Editing an antibody Fv against a DUF2267 domain

The target was a DUF2267 domain-containing protein from Streptomyces.

Target sequence: MQLEEFLDDIRVRGGYDSPLSAAQAAEAALEILGAHLVGDDLIDLARLLPHQCTPVLACTAPASEPLTPSAFIAAVADRTDGDLLAGRRHATAVLSAITAAADEAVLTRLITQLPPGYDELFGHAEPVVATSA

Starting Fv, numbered sequentially along each chain: VH: EVQLVESGGGLVQPDGSLRLSCAVSGYTDSSYSYVNWIRQTPGKGLEWVASVFPSGTTAYNPSVKGRITISRDGSKNTFYLQMNSLRAEDTAVYYCAKFEIVSLGEFRTVWGQGTLVTVSS VL: DIQLTQSPSSLSASVGDRVTITCRASKSDDGGRLHLYNWYQQKPGRAPKLLIYALSELESGVPSRFSGSGSGTHFTLTISSLQPEDFATYYCQQGSGSRITFGQGTKVEIK

This is the structural model for those sequences.
Amino acid sequence: MQLEEFLDDIRVRGGYDSPLSAAQAAEAALEILGAHLVGDDLIDLARLLPHQCTPVLACTAPASEPLTPSAFIAAVADRTDGDLLAGRRHATAVLSAITAAADEAVLTRLITQLPPGYDELFGHAEPVVATSA
Amino acid sequence: EVQLVESGGGLVQPDGSLRLSCAVSGYTDSSYSYVNWIRQTPGKGLEWVASVFPSGTTAYNPSVKGRITISRDGSKNTFYLQMNSLRAEDTAVYYCAKFEIVSLGEFRTVWGQGTLVTVSS
Amino acid sequence: DIQLTQSPSSLSASVGDRVTITCRASKSDDGGRLHLYNWYQQKPGRAPKLLIYALSELESGVPSRFSGSGSGTHFTLTISSLQPEDFATYYCQQGSGSRITFGQGTKVEIK
């Protein structure tokens, strides 16, 4: 996948005005994800993303524990100097774009290693109740 | 342009102490960066010593843990490597290096010129 | 503990030759952290210079005769047509936010 395509997908999903805003959201979310995710499934996921994502995923400070989804959103908000609504916007835009870039098997294994509730962030879409048919 | 200059190297006796400094100057357009100390012995390759991240978190090579401390000043323009209980195997040229993520899709490193530490009787 | 083994340790080649240097990382026991894989060039008396990051991404200002590839714990640096200024020692590097490891180096001598 090309970096430009990935960032444009994030821009659309997050409703950002520019590719720069999408890139800043991606940098923040990927930094937090890389600091708090471990395992061969993160490595497999990174291979499905543009190679330019590897430095931000790999070179963050070590962290001791995976974050809950709410803590992840708060960390992204803090990293981008925004409120929790903005943090959730960035998190969902980036993680749902990762879902679109990855295959289902890799994503399922990754989500299984995370605290409960990440499936909503990665698979952000219309609420199932509203659109299930 | 970011520039790094090491200082504080020299001759020191075994079991002695030495503090290396890394002065960081110039313009940076990086969105995330961290500073590393990396040493090189004559005839050997490169060996990572320590890192300090923007958060203040540090990481160390297990071979030097407990004897060597990386730190930074409050301005974050100067970084230090405090070396205690020095041994002959600590003799090396010590580089500071800044690893920079300029943007998603642009990574670079900036190195100083190195400073020689010699541990001998 | 992670070890990087470069092959060969040294080589001699003529200007215009294709040169390939291989790096093999031992399996990591650091909890499965994602690693960045880089290549550096170092000339005598100089600091290392980044050539390739993230296995295959060419650093700005590096000539296109340099390329990188790899998967898993194997990665390579290739110089497609060796030039006189490419006389140097080359290091592979593996790293994450928790540790950085270098290969032992490959000295390239031009005949």
């Amino acid at each position: 996948m090309q970096l430009e395509e990935f960032l444009d997908d994030i821009r659309v999903r997050g409703g950002y005005d520019s590719p720069l805003s999408a890139a800043q959201a991606a940098e923040a979310a990927l930094e937090i994800l890389g600091a708090h995710l471990v395992g061969d499934d993160l490595i497999d996921l990174a291979r499905l993303l543009p190679h330019q994502c590897t430095p931000v995923l790999a070179c963050t400070a070590p962290a001791s524990e995976p974050l809950t989804p709410s803590a992840f959103i708060a960390a992204v908000a803090d990293r981008t100097d925004g409120d929790l609504l903005a943090g959730r916007r960035h998190a969902t835009a980036v993680l749902s774009a990762i879902t679109a870039a990855a295959d289902e098997a890799v994503l399922t294994r990754l989500i299984t290693q995370l605290p409960p509730g990440y499936d909503e962030l990665f698979g952000h879409a219309e609420p199932v109740v509203a659109t299930s048919a | 342009e970011v520039q790094l200059v090491e200082s504080g190297g020299g001759l020191v006796q075994p079991d002695g102490s030495l503090r290396l400094s890394c002065a960081v100057s110039g313009y940076t357009d990086s969105s995330y960066s961290y500073v590393n100390w990396i040493r090189q012995t004559p005839g050997k390759g490169l060996e990572w010593v320590a890192s300090v991240f923007p958060s203040g978190t540090t990481a160390y090579n297990p071979s030097v843990k407990g004897r060597i401390t990386i730190s930074r000043d409050g301005s974050k323009n100067t970084f230090y490597l405090q070396m205690n209980s020095l041994r002959a195997e600590d003799t090396a040229v010590y580089y500071c290096a800044k690893f920079e993520i300029v943007s998603l899709g642009e990574f670079r490193t900036v190195w100083g010129q190195g400073t020689l530490v010699t541990v001998s009787s | 503990d992670i070890q990087l083994t470069q092959s060969p340790s040294s080589l001699s080649a003529s200007v215009g030759d294709r040169v390939t240097i291989t790096c093999r990382a031992s399996k990591s026991d650091d909890g499965g952290r994602l690693h960045l894989y880089n290549w550096y060039q170092q000339k005598p008396g100089r600091a290392p210079k980044l050539l390739i990051y993230a296995l295959s991404e060419l650093e700005s200002g590096v000539p296109s005769r340099f390329s990188g590839s790899g998967s898993g714990t194997h990665f390579t640096l290739t110089i497609s047509s060796l030039q006189p200024e490419d006389f140097a020692t080359y290091y592979c590097q593996q790293g994450s936010g928790s540790r950085i490891t270098f290969g032992q180096g490959t000295k390239v001598e031009i005949k």

All structures and binding outcomes below came from computation, and none was measured.

Trial 1. Heavy-chain S103D with light-chain L34A and G97A was predicted to be severely damaging. Light-chain Leu34 had rested against target Leu42, Ile43, Ala46, Leu57 and Ala58, a hydrophobic patch that alanine would cover poorly. Heavy-chain Asp103 may also have been repelled by target Glu27. The variant had no reliable placement, so these remained inferences.

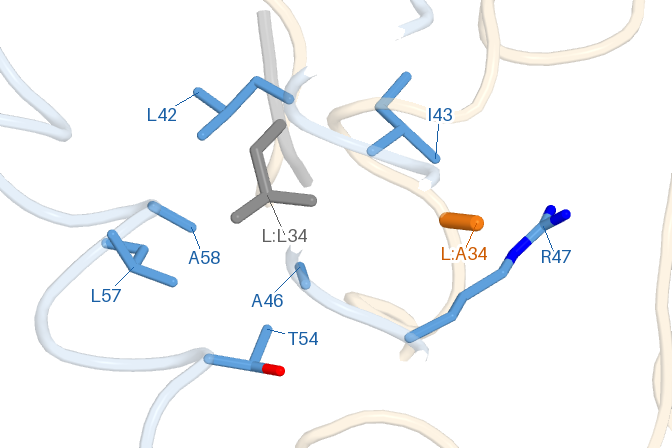
Light-chain L34A, overlaid on the parent pose near target Leu42, Ile43 and Leu57, with the old side chain gray, the new one orange and target residues blue. In every panel, a dashed line is a polar contact in that particular model; a bond that most other predictions lack is treated as absent in the text.

Trial 2. Light-chain S96K came out far behind in the prediction, with no dependable binding geometry. Ser96 had only grazed target Ala58, so a long, charged side chain may have been hard to accommodate there.

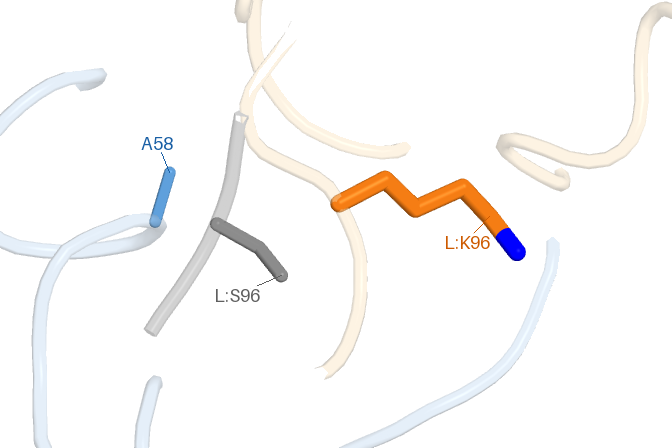
Light-chain S96K, overlaid on the parent pose beside target Ala58.

Trial 3. Heavy-chain Y32R was predicted to boost binding. Tyrosine had lain against target Glu31, whereas arginine formed a salt bridge with target Glu27. That charge pairing apparently outweighed the nearby positive charge of target Arg79 and the loss of heavy-chain Ser31's hydrogen bond to Glu27. Light-chain Ala54 also gained contact with target Pro55. This variant became the parent sequence.

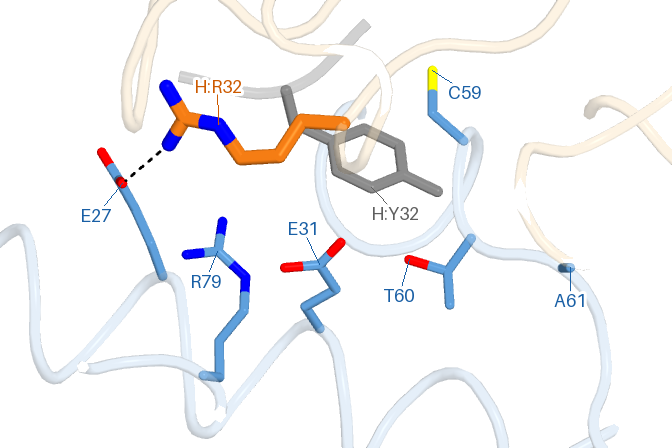
Heavy-chain Y32R with target Glu27, Glu31 and Arg79.

Trial 4. Heavy-chain F53M and S55R with light-chain D30A ranked much worse. Heavy-chain Phe53 had covered target Thr60 and Ala61, and Ser55 had brushed Ala61. Flexible methionine may have been a poor substitute for the ring, but the uncertain pose left the cause open.

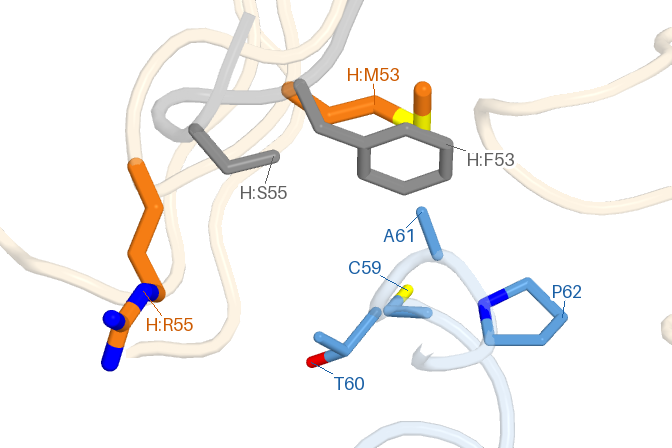
Heavy-chain F53M and S55R near target Thr60 and Ala61.

Trial 5. Heavy-chain L104S with light-chain L34F and S98T was computed to be highly unfavorable. Heavy-chain Leu104 had nestled among target Leu3, Glu27, Cys53 and Val56, where serine would offer little nonpolar surface. The light-chain edits altered residues touching the target's Leu42 patch and Pro62. No credible complex emerged to distinguish these effects.

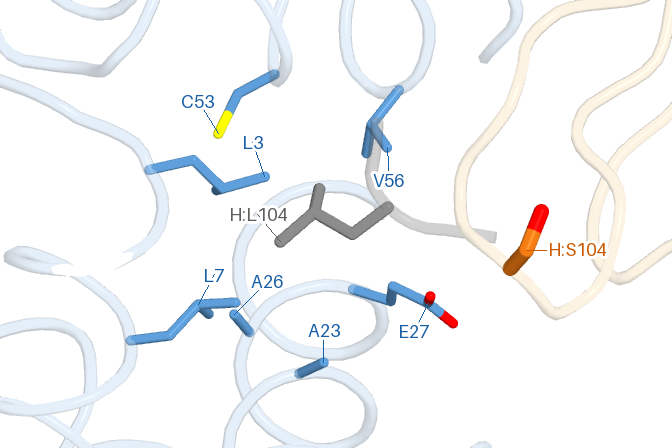
Heavy-chain L104S, overlaid on the parent pose among target Leu3, Glu27, Cys53 and Val56.

Trial 6. Heavy-chain L104Y and F107L with light-chain G32F was predicted to diminish binding sharply, leaving the pose unresolved. Heavy-chain Phe107 had lain on target Pro55, and light-chain Gly32 had made a backbone hydrogen bond with target Gly39. Adding a ring at such a close backbone approach could have caused crowding, as could tyrosine at heavy-chain 104.

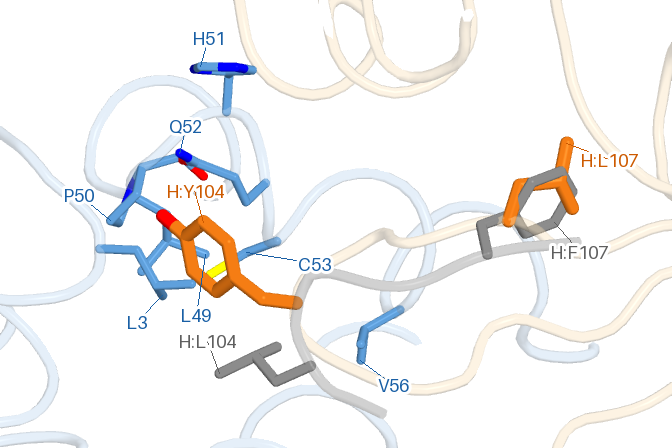
Heavy-chain L104Y and F107L, overlaid on the parent pose near target Leu3, Cys53 and Val56.

Trial 7. Heavy-chain Y34Q and I101M with light-chain D30G fell far behind in the prediction and could not be placed reliably. Heavy-chain Tyr34 had contacted target Cys59, and Ile101 had met target Pro55 and Val56. More flexible side chains may have fitted this nonpolar stretch less snugly.

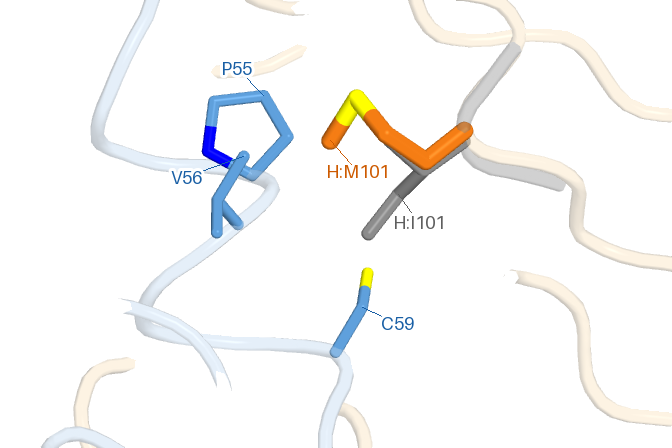
Heavy-chain I101M with target Pro55, Val56 and Cys59.

Trial 8. Heavy-chain L104M with light-chain D30R, L34Y and Y53L was computed to be strongly unfavorable. The edits replaced both leucines anchored on the target's hydrophobic patches, along with a light-chain ring touching target Pro55. Without a trustworthy pose, no single edit could be blamed.

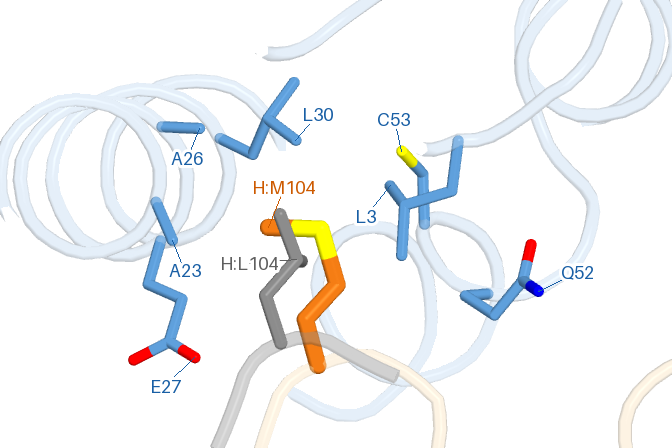
Heavy-chain L104M near target Leu3, Glu27 and Cys53.

Trial 9. Heavy-chain L104P and G105K with light-chain D30V ranked far worse and gave no convincing complex. Heavy-chain Leu104 had hydrogen-bonded to target Glu27 through its backbone, and proline lacks the amide hydrogen for donating such a bond. Replacing heavy-chain Gly105, which skimmed target Gln52, may have further constrained the loop.

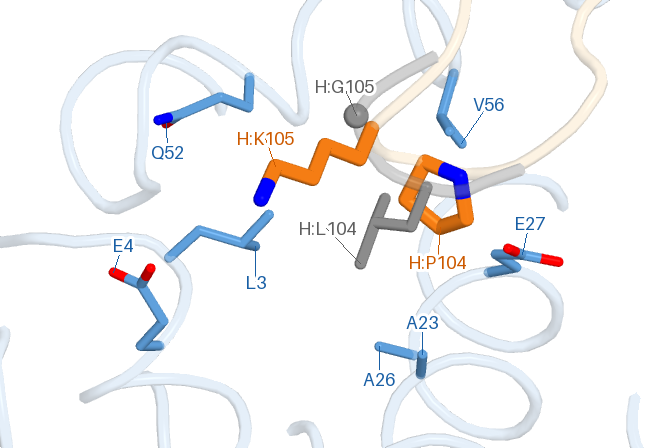
Heavy-chain L104P and G105K, overlaid on the parent pose near target Glu27 and Gln52.

Trial 10. Heavy-chain S31N, L104F and F107L with light-chain E57D was predicted to be very damaging. Light-chain Glu57 had hydrogen-bonded to target His51, which the shorter aspartate might not reach. The heavy chain also gained bulk at 104 and lost a ring over target Pro55. The pose was too uncertain to settle which mattered.

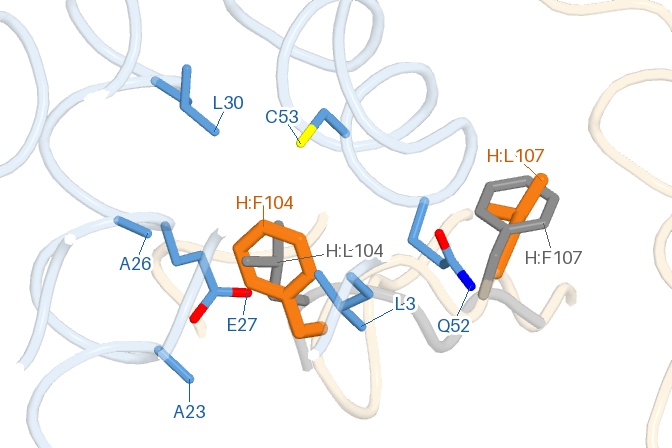
Heavy-chain L104F and F107L near target Leu3, Glu27 and Cys53.

Trial 11. Heavy-chain F107W was predicted to diminish binding greatly, and no well-defined pose remained. Tryptophan preserved the aromatic character that suits a proline surface, so its larger ring system probably fitted poorly where phenylalanine had met target Pro55.

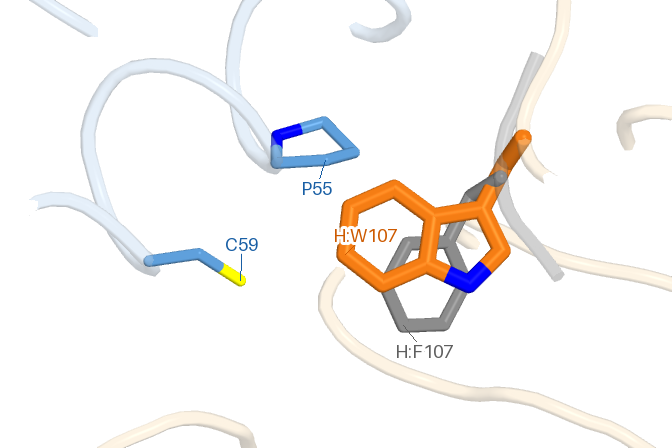
Heavy-chain F107W with target Pro55 and Cys59.

Trial 12. Light-chain D30Y, S56H and E57Y ranked much worse, with an unreliable pose. Asp30 had lacked any lasting target contact, but Ser56 had grazed target His51, and Glu57 had engaged both His51 and target Gln52. Rings at 56 and 57 may have disrupted this polar contact.

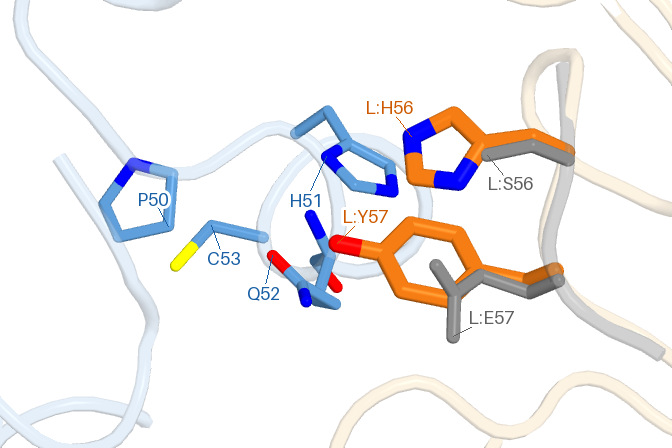
Light-chain E57Y and S56H, overlaid on the parent pose beside target His51 and Gln52.

Trial 13. Heavy-chain I101D was computed to be highly unfavorable and yielded no secure placement. Isoleucine had covered target Pro55 and Val56. Aspartate there would probably have shed water without finding a partner for its charge.

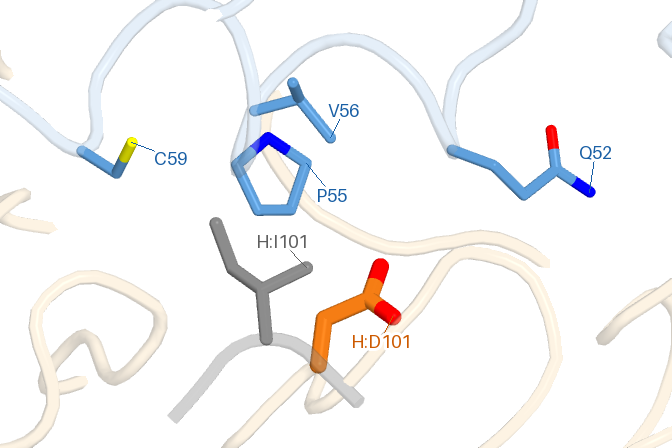
Heavy-chain I101D with target Pro55 and Val56.

Trial 14. Light-chain S96Y came out behind in the prediction. Tyrosine lay against target Ala58 and Cys59, where serine had made only glancing contact. However, heavy-chain Phe107 and light-chain Tyr53 lost contact with target Pro55, and light-chain Gly97 lost its backbone hydrogen bond to Ala58. As with lysine, the extra bulk seemed to disturb the surrounding fit.

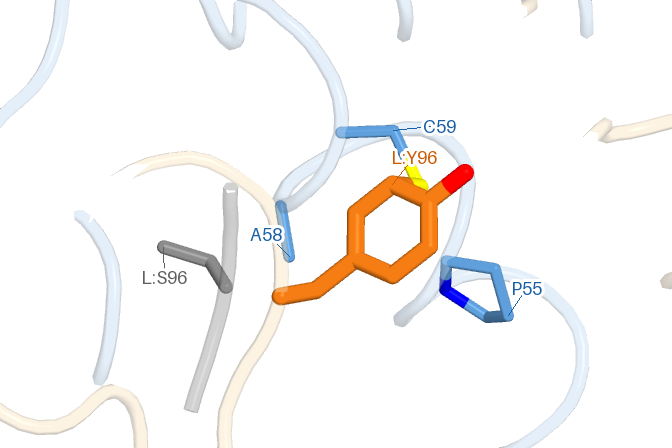
Light-chain S96Y with target Pro55, Ala58 and Cys59.

Trial 15. Heavy-chain S103T with light-chain R33E and G95L was predicted to be advantageous. Light-chain Leu95 reached target Cys59, where glycine had made no steady contact. Heavy-chain Thr103 just brushed target Ala23 and Glu27, and light-chain Glu33, like the arginine, only skimmed target Ile43. Light-chain Ala54 lost contact with target Pro55. The leucine's added packing was a plausible explanation, though it was not tested alone. All three edits entered the parent sequence.

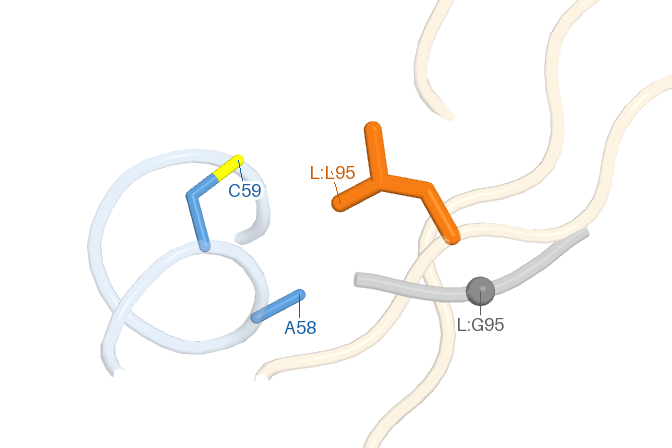
Light-chain G95L near target Ala58 and Cys59, with the earlier binder overlaid on the new pose.

Trial 16. Heavy-chain F53Y, I101F and L104V with light-chain G97R came out ahead in the prediction. In the heavy chain, Tyr53 added target Cys59 to its Ala61 contact, and Phe101 exchanged target Pro55 for Cys59 while keeping Val56. Val104 gave up target Leu3, Leu30 and Val56, kept Cys53, gained Ala26 and Glu27, and made a backbone hydrogen bond with Ala23. Neighboring Thr103 settled against target Ala23 and Gln24.

Light-chain Arg97 replaced glycine's backbone bond to target Ala58 with hydrogen bonds to the backbone of target Gly34, Leu37, Leu57 and Thr60, and lay against Leu42 and Pro62. Arginine's branched tip suits clustered carbonyl oxygens, but its share of the gain was not isolated. All four edits passed into the parent sequence.

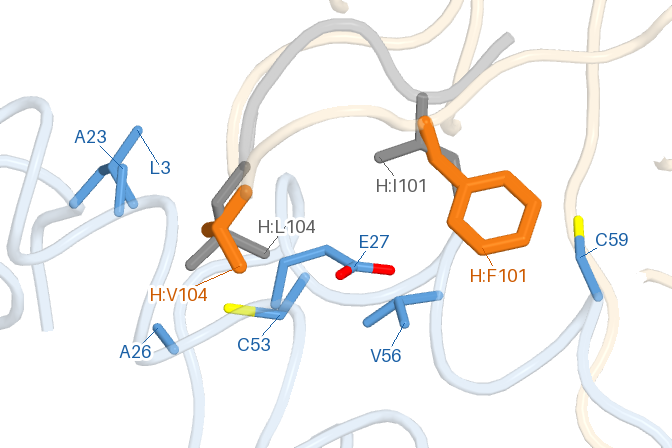
Heavy-chain L104V and I101F with target Ala23, Ala26, Cys53, Val56 and Cys59.

Trial 17. Heavy-chain Y34G ranked worse. Glycine lost the ring's contact with target Cys59, as did heavy-chain Phe101. Heavy-chain Thr103 left target Gln24 and Val104 lost its bond to target Ala23, although light-chain Arg97 gained packing on target Thr60. Tyr34 therefore seemed to support the neighboring loop as well as touch the target.

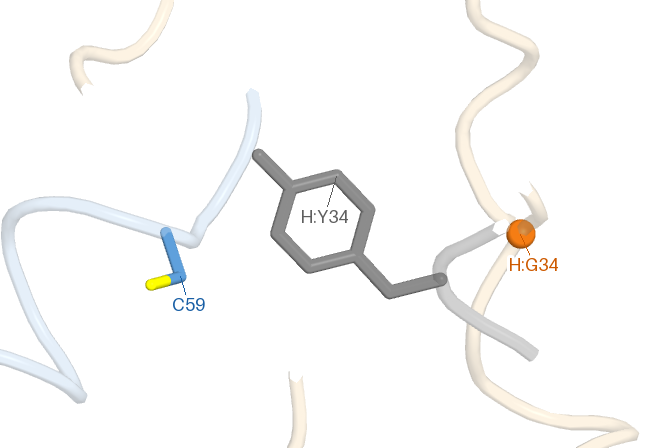
Heavy-chain Y34G beside target Cys59.

The best design came from trial 16 and ranked far above the start, with a confidently predicted interface. It carried heavy-chain Y32R, F53Y, I101F, S103T and L104V, and light-chain R33E, G95L and G97R.

Final sequence: VH: EVQLVESGGGLVQPDGSLRLSCAVSGYTDSSRSYVNWIRQTPGKGLEWVASVYPSGTTAYNPSVKGRITISRDGSKNTFYLQMNSLRAEDTAVYYCAKFEFVTVGEFRTVWGQGTLVTVSS VL: DIQLTQSPSSLSASVGDRVTITCRASKSDDGGELHLYNWYQQKPGRAPKLLIYALSELESGVPSRFSGSGSGTHFTLTISSLQPEDFATYYCQQLSRSRITFGQGTKVEIK

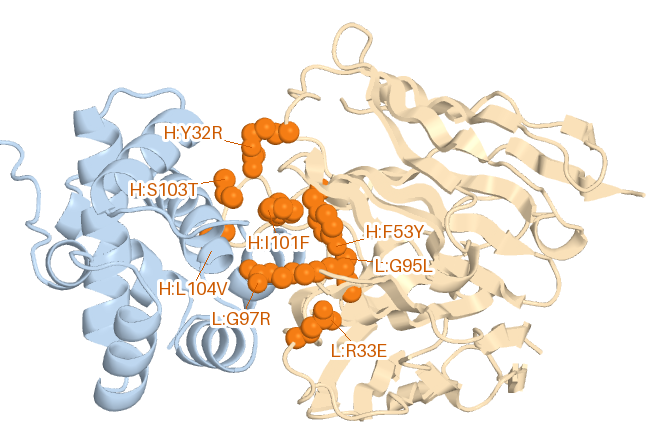
The final complex, with the target pale blue, the binder pale orange and side chains that differ from the start as orange spheres.

The predictions favored nonpolar coverage of target Pro55 through Cys59, supplied by aromatic rings at heavy-chain 34, 53, 101 and 107 and light-chain 53, and by leucines at light-chain 36 and 95. Light-chain Leu34 covered the patch around target Leu42, while compact heavy-chain Thr103 and Val104 fitted against the helix bearing target Ala23.

The favored polar contacts were heavy-chain Arg32 at the target's acidic residues (ultimately Glu31), light-chain Arg97 at the target backbone, light-chain Glu57 at target His51, and the backbone of light-chain Gly32 at target Gly39. Single edits argued against large side chains at light-chain 96 and, in the heavy chain, against aspartate at 101, tryptophan at 107 and glycine at 34. Preferences drawn from combined edits were less certain.